# Antibody contacts on a Thiothrix helix-turn-helix protein

The surface covered by this antibody Fv consists mostly of short helices and their adjoining loops, with exposed tyrosines beside a group of basic and polar side chains. It belongs to an HTH domain-containing protein from Thiothrix eikelboomii, and the sequence shown may be a single domain of it. Every structure and binding effect described here is computed, not measured.

Target: MKPFAKVFTLKRWELISELKKFGAVSIYELAKRLDRHYRNVHQDVALLSEWLVIEKDEHGKVFVPWDEIDVRLPLPVAA

Starting design: VH: EVKLLESGGGLVKPGGSLKLSCTASGITVSLDFMSWVRQIPEKRLEWVASIYEDGSTDYPDSVAGRFTISRDNVRNILYLQMSSLRSEDTALYYCARGLDLDYWGQGTLVTVSS VL: DIVMTQAAFSNPVTLGTSASISCRSTKSLVDPDGKNSLYWYLQKPGQSPQLLIYQVSKRFSGVPNRFSSSGSGTDFTLRISRVEAEDVGVYYCAQDYNKSMTFGGGTKLEIK

Numbering runs sequentially along each chain and follows no antibody scheme. Binder residues carry VH or VL, and residues without a chain label belong to the target. Each mutant is made from, and compared with, the current lead, which at first is the starting design.

## CDR-H2 and the VL contacts

VH E53R reverses the charge of a CDR-H2 glutamate that lies against Tyr38 and hydrogen-bonds to it. The mutation probably impairs binding and is not kept. The mutant has no reliable pose, so its contacts are unknown. Arginine is a poor substitute for a hydrogen-bond acceptor, and its positive charge may be unwelcome on this basic surface.

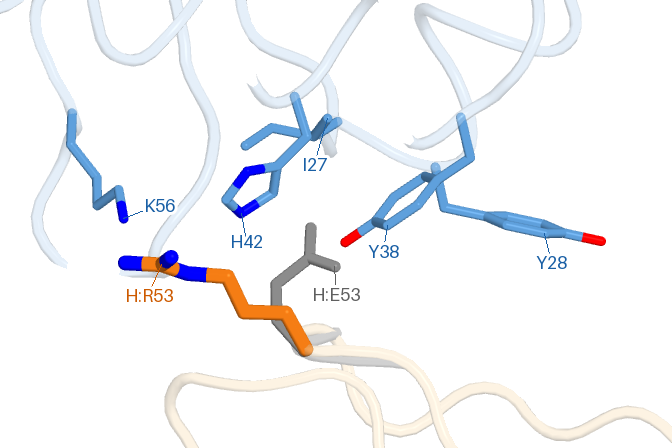
VH E53R overlaid on the lead's pose near Tyr28, Tyr38 and His42, with the old side chain in gray, the new one in orange and target residues in blue. These views use one predicted model apiece and draw its polar contacts as dashes; only those that persist from model to model count as bonds in the text.

VH Y52W enlarges the aromatic ring that rests on Tyr28 and Tyr38. Predicted affinity stays about level, and the lead is unchanged. Tryptophan reaches both tyrosines. VL Asp33 gains contacts with Arg36 and the His37 backbone, and VL Gln55 bonds to Asn40, but VH Glu53 loses its bond to Tyr38 and VH Asp54 leaves Ser26. These gains and losses may cancel.

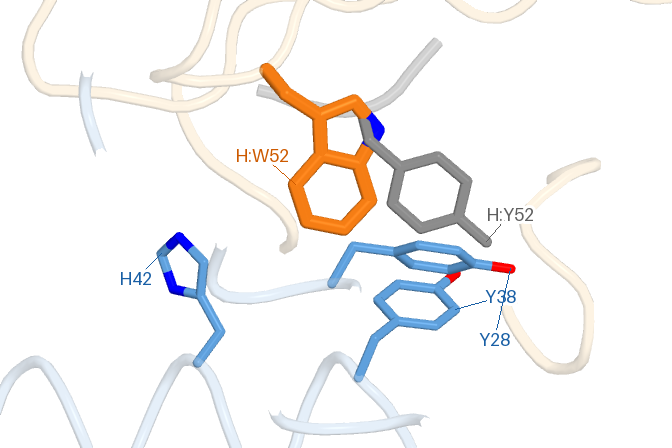
VH Y52W with Tyr28, Tyr38 and His42.

VL D33Q neutralizes a CDR-L1 aspartate that forms salt bridges with Lys11 and Arg36 and both touches and hydrogen-bonds to Asn40. With this mutation, the binder is expected to bind less well, so aspartate stays. No dependable pose emerges. Glutamine can hydrogen-bond but cannot form salt bridges, which suggests that the charge matters here.

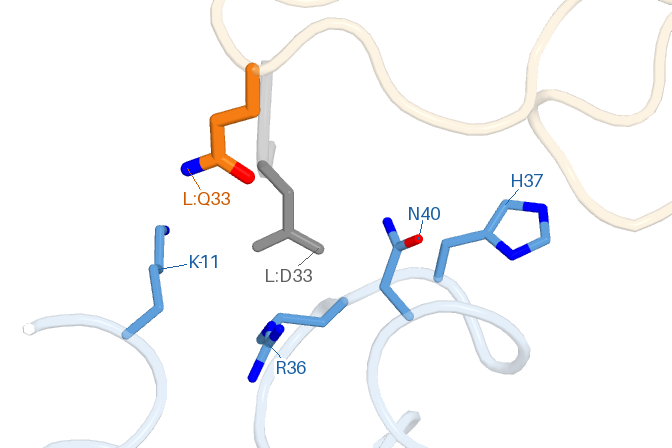
VL D33Q overlaid on the lead's pose, with Lys11, Arg36, His37 and Asn40.

VH Y52W + VL Q55Y combines the tryptophan at the Tyr28 and Tyr38 contact with a replacement for a CDR-L2 glutamine that only grazes Arg39 and Gln43. If both are introduced, binding is predicted to weaken, and neither is kept. The pose is uncertain. Since VH Y52W alone is about neutral, suspicion falls on the bulky VL tyrosine, either by itself or in combination with the tryptophan.

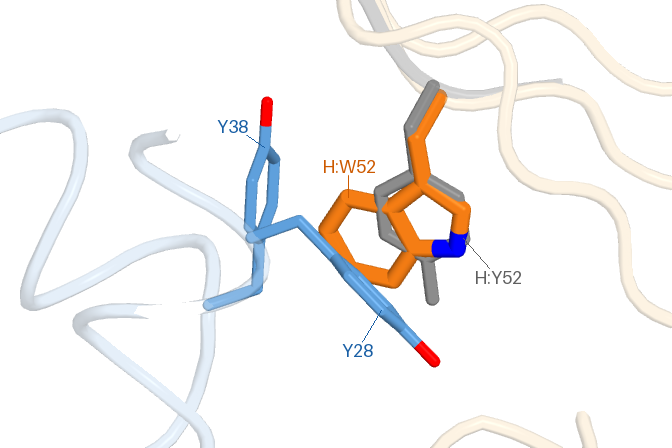
VH Y52W from the double mutant, overlaid on the lead's pose beside Tyr28 and Tyr38.

VL D31N turns a CDR-L1 aspartate that hydrogen-bonds to Asn40 into its amide. This mutant is one to drop, with weaker predicted binding. It cannot be placed with confidence. Because asparagine is almost the same size, the likely cost is the loss of negative charge or of an acceptor oxygen.

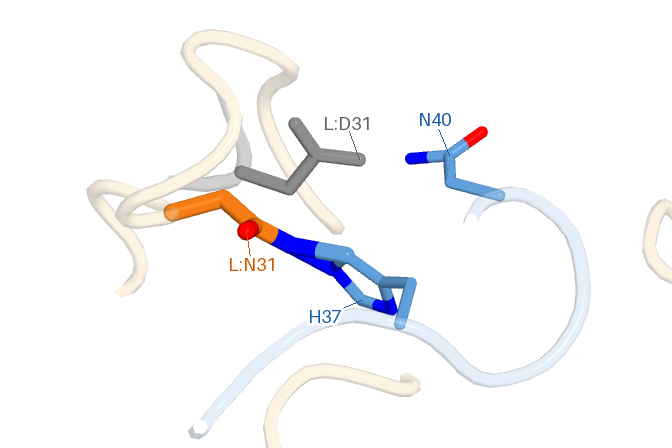
VL D31N with His37 and Asn40.

## CDR-H3 and the Tyr28 side of CDR-H2

VH S56M + VH L99R lengthens a CDR-H2 serine lying against Tyr28 and puts a charge in place of the CDR-H3 leucine that covers Tyr38 and Arg39. The pair probably weakens binding and is set aside. There is no trustworthy pose to inspect. Repulsion between the new arginine and Arg39 is plausible, but methionine could also crowd Tyr28, and the two effects cannot be separated.

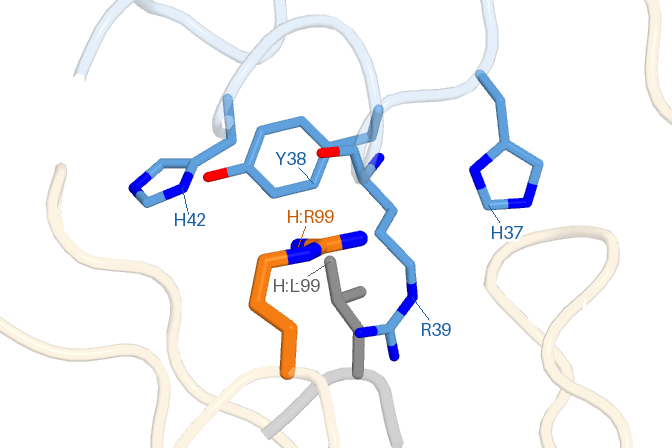
VH L99R from the double mutant, with His37, Tyr38, Arg39 and His42.

VH L99V shortens that same leucine on Tyr38 and Arg39 while keeping it nonpolar. Computed affinity is essentially retained, and the lead stays as it is. Valine keeps both contacts and adds His42. VH Phe33 settles on Tyr38 and VH Glu53 reaches Ile27 and the Tyr28 backbone, while VL Pro32 loses its backbone bond to Lys11. The site seems to accept a smaller hydrophobic residue without rewarding this one.

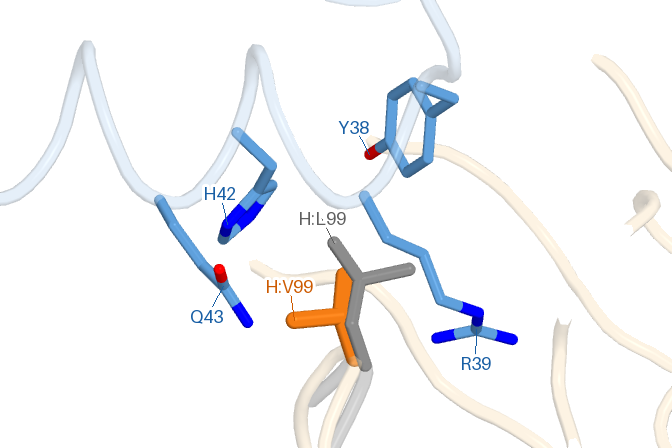
VH L99V with the earlier binder overlaid on the new pose, near Tyr38, Arg39, His42 and Gln43.

VH D58E adds a methylene to a CDR-H2 aspartate that has no consistent contact with the target. The resulting binder is expected to bind worse and is not carried forward. Its pose is unresolved, and the contacts do not explain the loss.

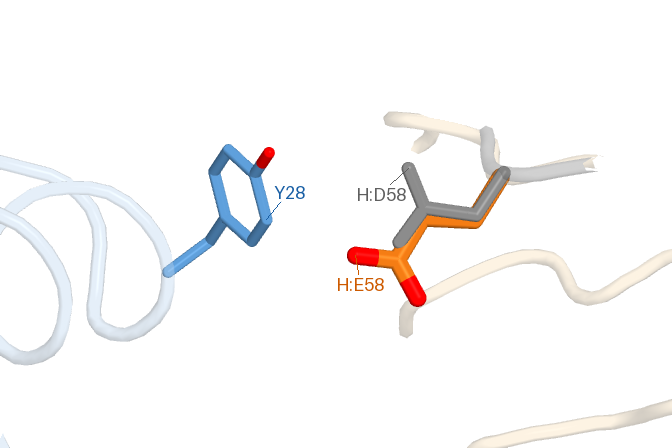
VH D58E overlaid on the lead's pose near Tyr28.

VH D54S removes the charge from a CDR-H2 residue that touches and hydrogen-bonds to Ser26. Once it is introduced, binding is predicted to improve, and this mutant becomes the current lead. The serine lies against Tyr28, and neighboring VH Glu53 gains a hydrogen bond to the Tyr28 backbone. The gain comes even though VL Pro32 loses its bond to Lys11 and VL Lys35 ends up near the like-charged Arg12. A small neutral residue may let the loop sit better against Tyr28.

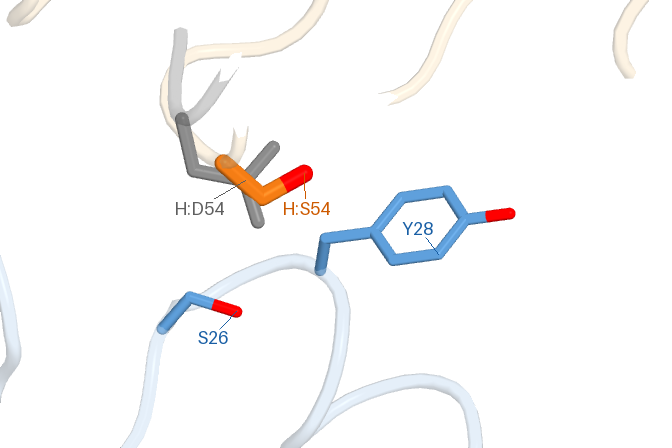
VH D54S with Ser26 and Tyr28.

## CDR-H1 and its neighboring loops

VH F33L replaces a CDR-H1 phenylalanine that only brushes Tyr38. This mutant is a keeper, predicted to bind better, and it takes over as the lead. Leucine makes equally little contact with Tyr38, and the new interactions appear elsewhere: the VH Leu31 backbone bonds to Lys56, VH Asp32 bonds to His42, and VH Leu99 reaches Gln43. Removing the ring may give the surrounding loops room to approach.

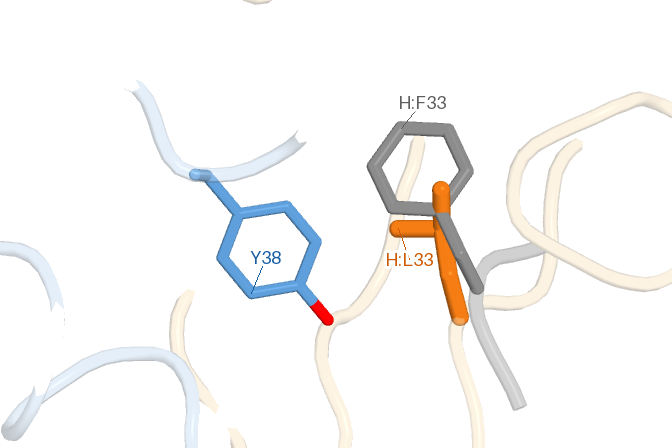
VH F33L beside Tyr38.

VH L31P + VH Y52S changes the leucine whose backbone bonds to Lys56 and strips away the ring resting on Tyr28 and Tyr38. Together they probably impair binding severely, and both are discarded. No credible pose is found. Serine cannot cover the two tyrosines as an aromatic ring does, and proline restricts the backbone, so either could be responsible.

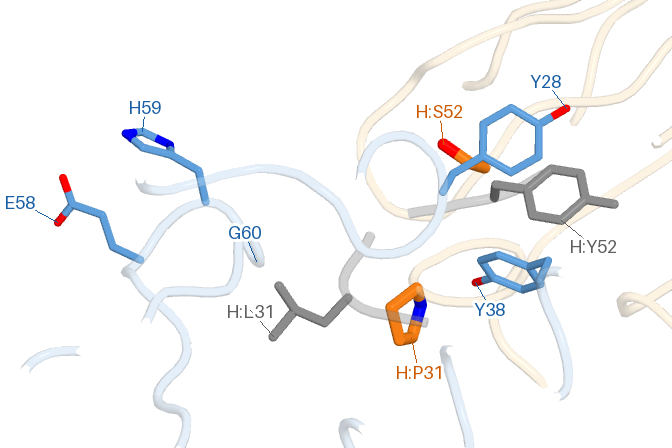
VH L31P + VH Y52S with Tyr28, Tyr38, Glu58, His59 and Gly60.

VH L31Y + VH S54K puts an aromatic residue at the Lys56 backbone contact and a long cation in place of the serine on Tyr28. Predicted affinity falls far below that of the current lead, which stands. The mutant's placement is again uncertain. Lysine may be too large or too positive where serine is favored, although a cost from the tyrosine cannot be excluded.

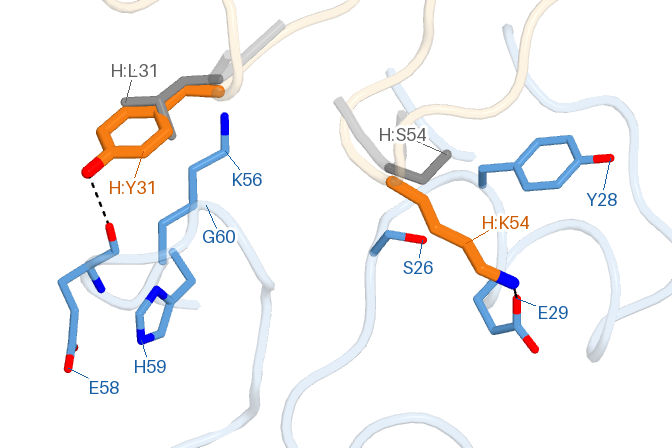
VH L31Y + VH S54K with Ser26, Tyr28, Lys56, His59 and Gly60.

VH L31F + VH L99P changes the leucine bonded to Lys56 along with the CDR-H3 leucine, which now touches Tyr38, Arg39, His42 and Gln43 and makes a backbone bond to Arg39. With both mutations, the binder is expected to bind better, and it becomes the current lead. Phenylalanine trades the Lys56 bond for packing against His59 and Gly60. Proline keeps Tyr38, Arg39 and His42 but gives up Gln43 and the backbone bond. VH Leu33 now rests on Tyr38 and VH Glu53 on Ser26, while VL Asn98 leaves His37. New nonpolar contact and a stiffer CDR-H3 could both help, but neither mutation is tested alone.

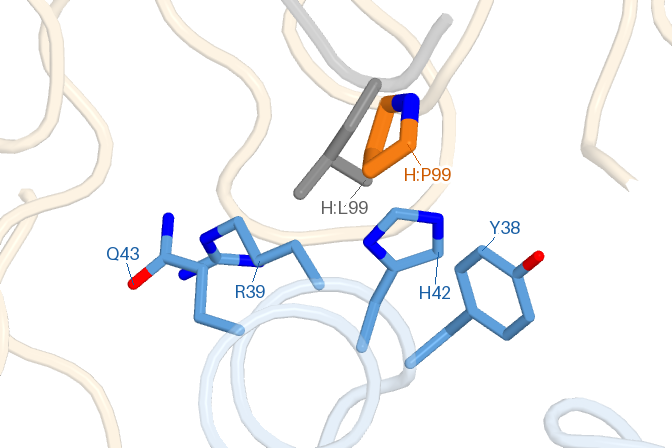
VH L99P from the double mutant, with Tyr38, Arg39, His42 and Gln43.

## The loops around Tyr28, Tyr38 and Arg39

VL K99G removes a CDR-L3 lysine side chain that bonds to Tyr28 in the starting design but has no stable contact in the current lead. Binding is predicted to stay about the same, so the mutation is not adopted. Glycine comes only marginally within reach of Arg39. The lysine appears to contribute little in this pose.

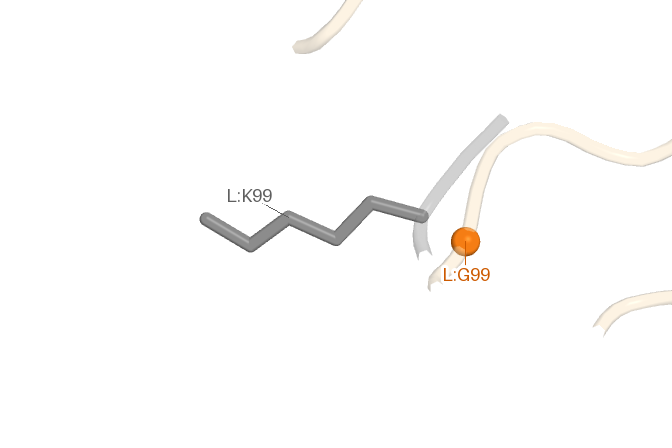
VL K99G, with no target residue close enough to be drawn.

VH E53P + VL S37G replaces a CDR-L1 serine lying against Arg39 and the glutamate that now touches Ser26 and Tyr38 and hydrogen-bonds to Tyr38 and the backbone of Ile27 and Tyr28. This mutant is dropped, as its predicted binding is far weaker. Proline only skims Tyr28 and Tyr38, and glycine scarcely reaches Arg39. VH Ser56 also leaves Tyr28, and new bonds to Tyr38 from VH Asp32 and the VH Leu33 backbone do not compensate. Losing the glutamate's hydrogen bonds is a likely cause, though the glycine may share the blame.

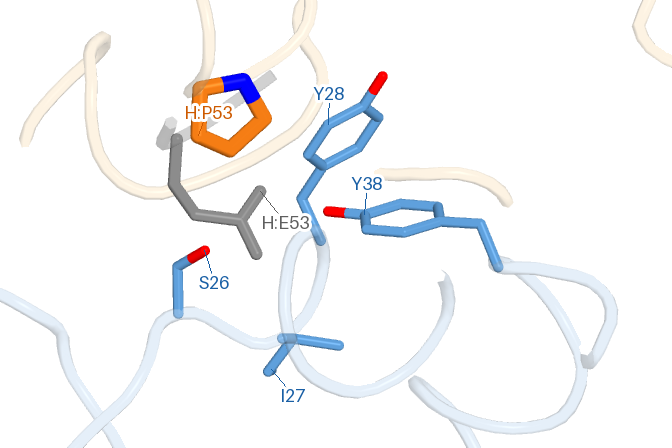
VH E53P from the double mutant, with Ser26, Ile27, Tyr28 and Tyr38.

VH E53D shortens the same glutamate, with its bonds to Tyr38 and the Ile27 and Tyr28 backbone, while preserving the charge. It probably makes little difference to binding, and glutamate stays. Aspartate keeps both backbone bonds and touches Ser26 and Ile27, but loses Tyr38. This suggests that a carboxylate facing the target backbone matters more than the reach to Tyr38.

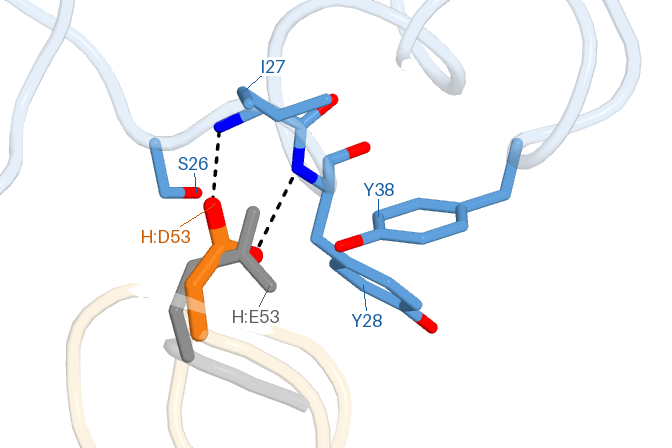
VH E53D with Ser26, Ile27, Tyr28 and Tyr38.

VH L33M exchanges the leucine on Tyr38 for a more flexible, unbranched side chain. Modelled affinity is about equal to that of the current lead, which is retained. Methionine rests on Tyr38 too, so either aliphatic residue seems to fill this space adequately.

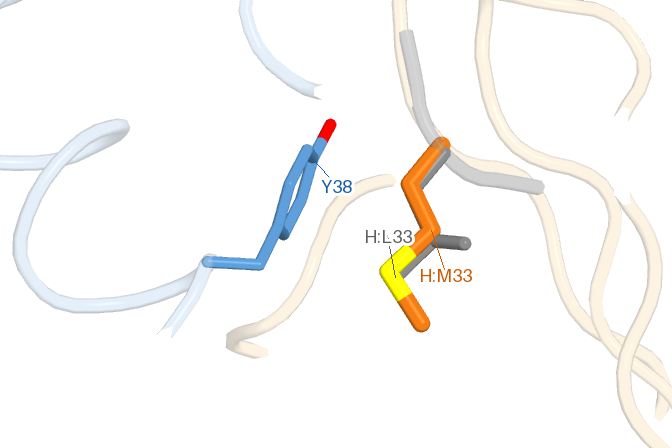
VH L33M beside Tyr38.

## The assembled interface

The best design carries VH L31F + VH F33L + VH D54S + VH L99P, with VL unchanged. It is predicted to bind far better than the starting design, although confidence in its modelled interface is only moderate.

Final design: VH: EVKLLESGGGLVKPGGSLKLSCTASGITVSFDLMSWVRQIPEKRLEWVASIYESGSTDYPDSVAGRFTISRDNVRNILYLQMSSLRSEDTALYYCARGPDLDYWGQGTLVTVSS VL: DIVMTQAAFSNPVTLGTSASISCRSTKSLVDPDGKNSLYWYLQKPGQSPQLLIYQVSKRFSGVPNRFSSSGSGTDFTLRISRVEAEDVGVYYCAQDYNKSMTFGGGTKLEIK

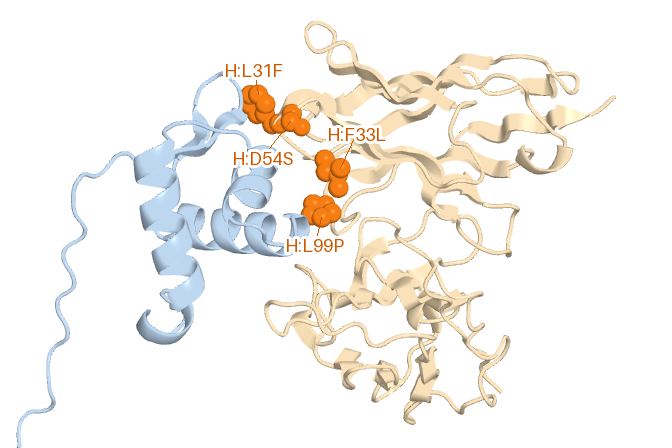
The whole final complex, with the target in pale blue, the binder in pale orange and the side chains that differ from the start as orange spheres.

## What this target wants

The predictions favor acidic residues facing the target's basic patch. VL Asp33 pairs with Lys11 and Arg36, VL Asp31 pairs with Arg39 in the final model, and both bond to Asn40. On VH, position 53 suits glutamate or aspartate, either of which bonds to the backbone of Ile27 and Tyr28.

Around Tyr28 and Tyr38, the models favor an aromatic residue at VH 52, serine over aspartate at VH 54, and leucine or methionine at VH 33, where leucine outperforms phenylalanine. VH 99 suits a compact nonpolar side chain against Tyr38, Arg39 and His42. Proline there and phenylalanine at VH 31, against His59 and Gly60, are supported only as a pair.

The predictions argue against amides in place of the CDR-L1 aspartates, arginine at VH 53, and glutamate at VH 58. Positive charge at VH 54 or VH 99, proline at VH 31 or VH 53, serine at VH 52 and tyrosine at VL 55 also call for caution, though the evidence against each comes only from double mutants.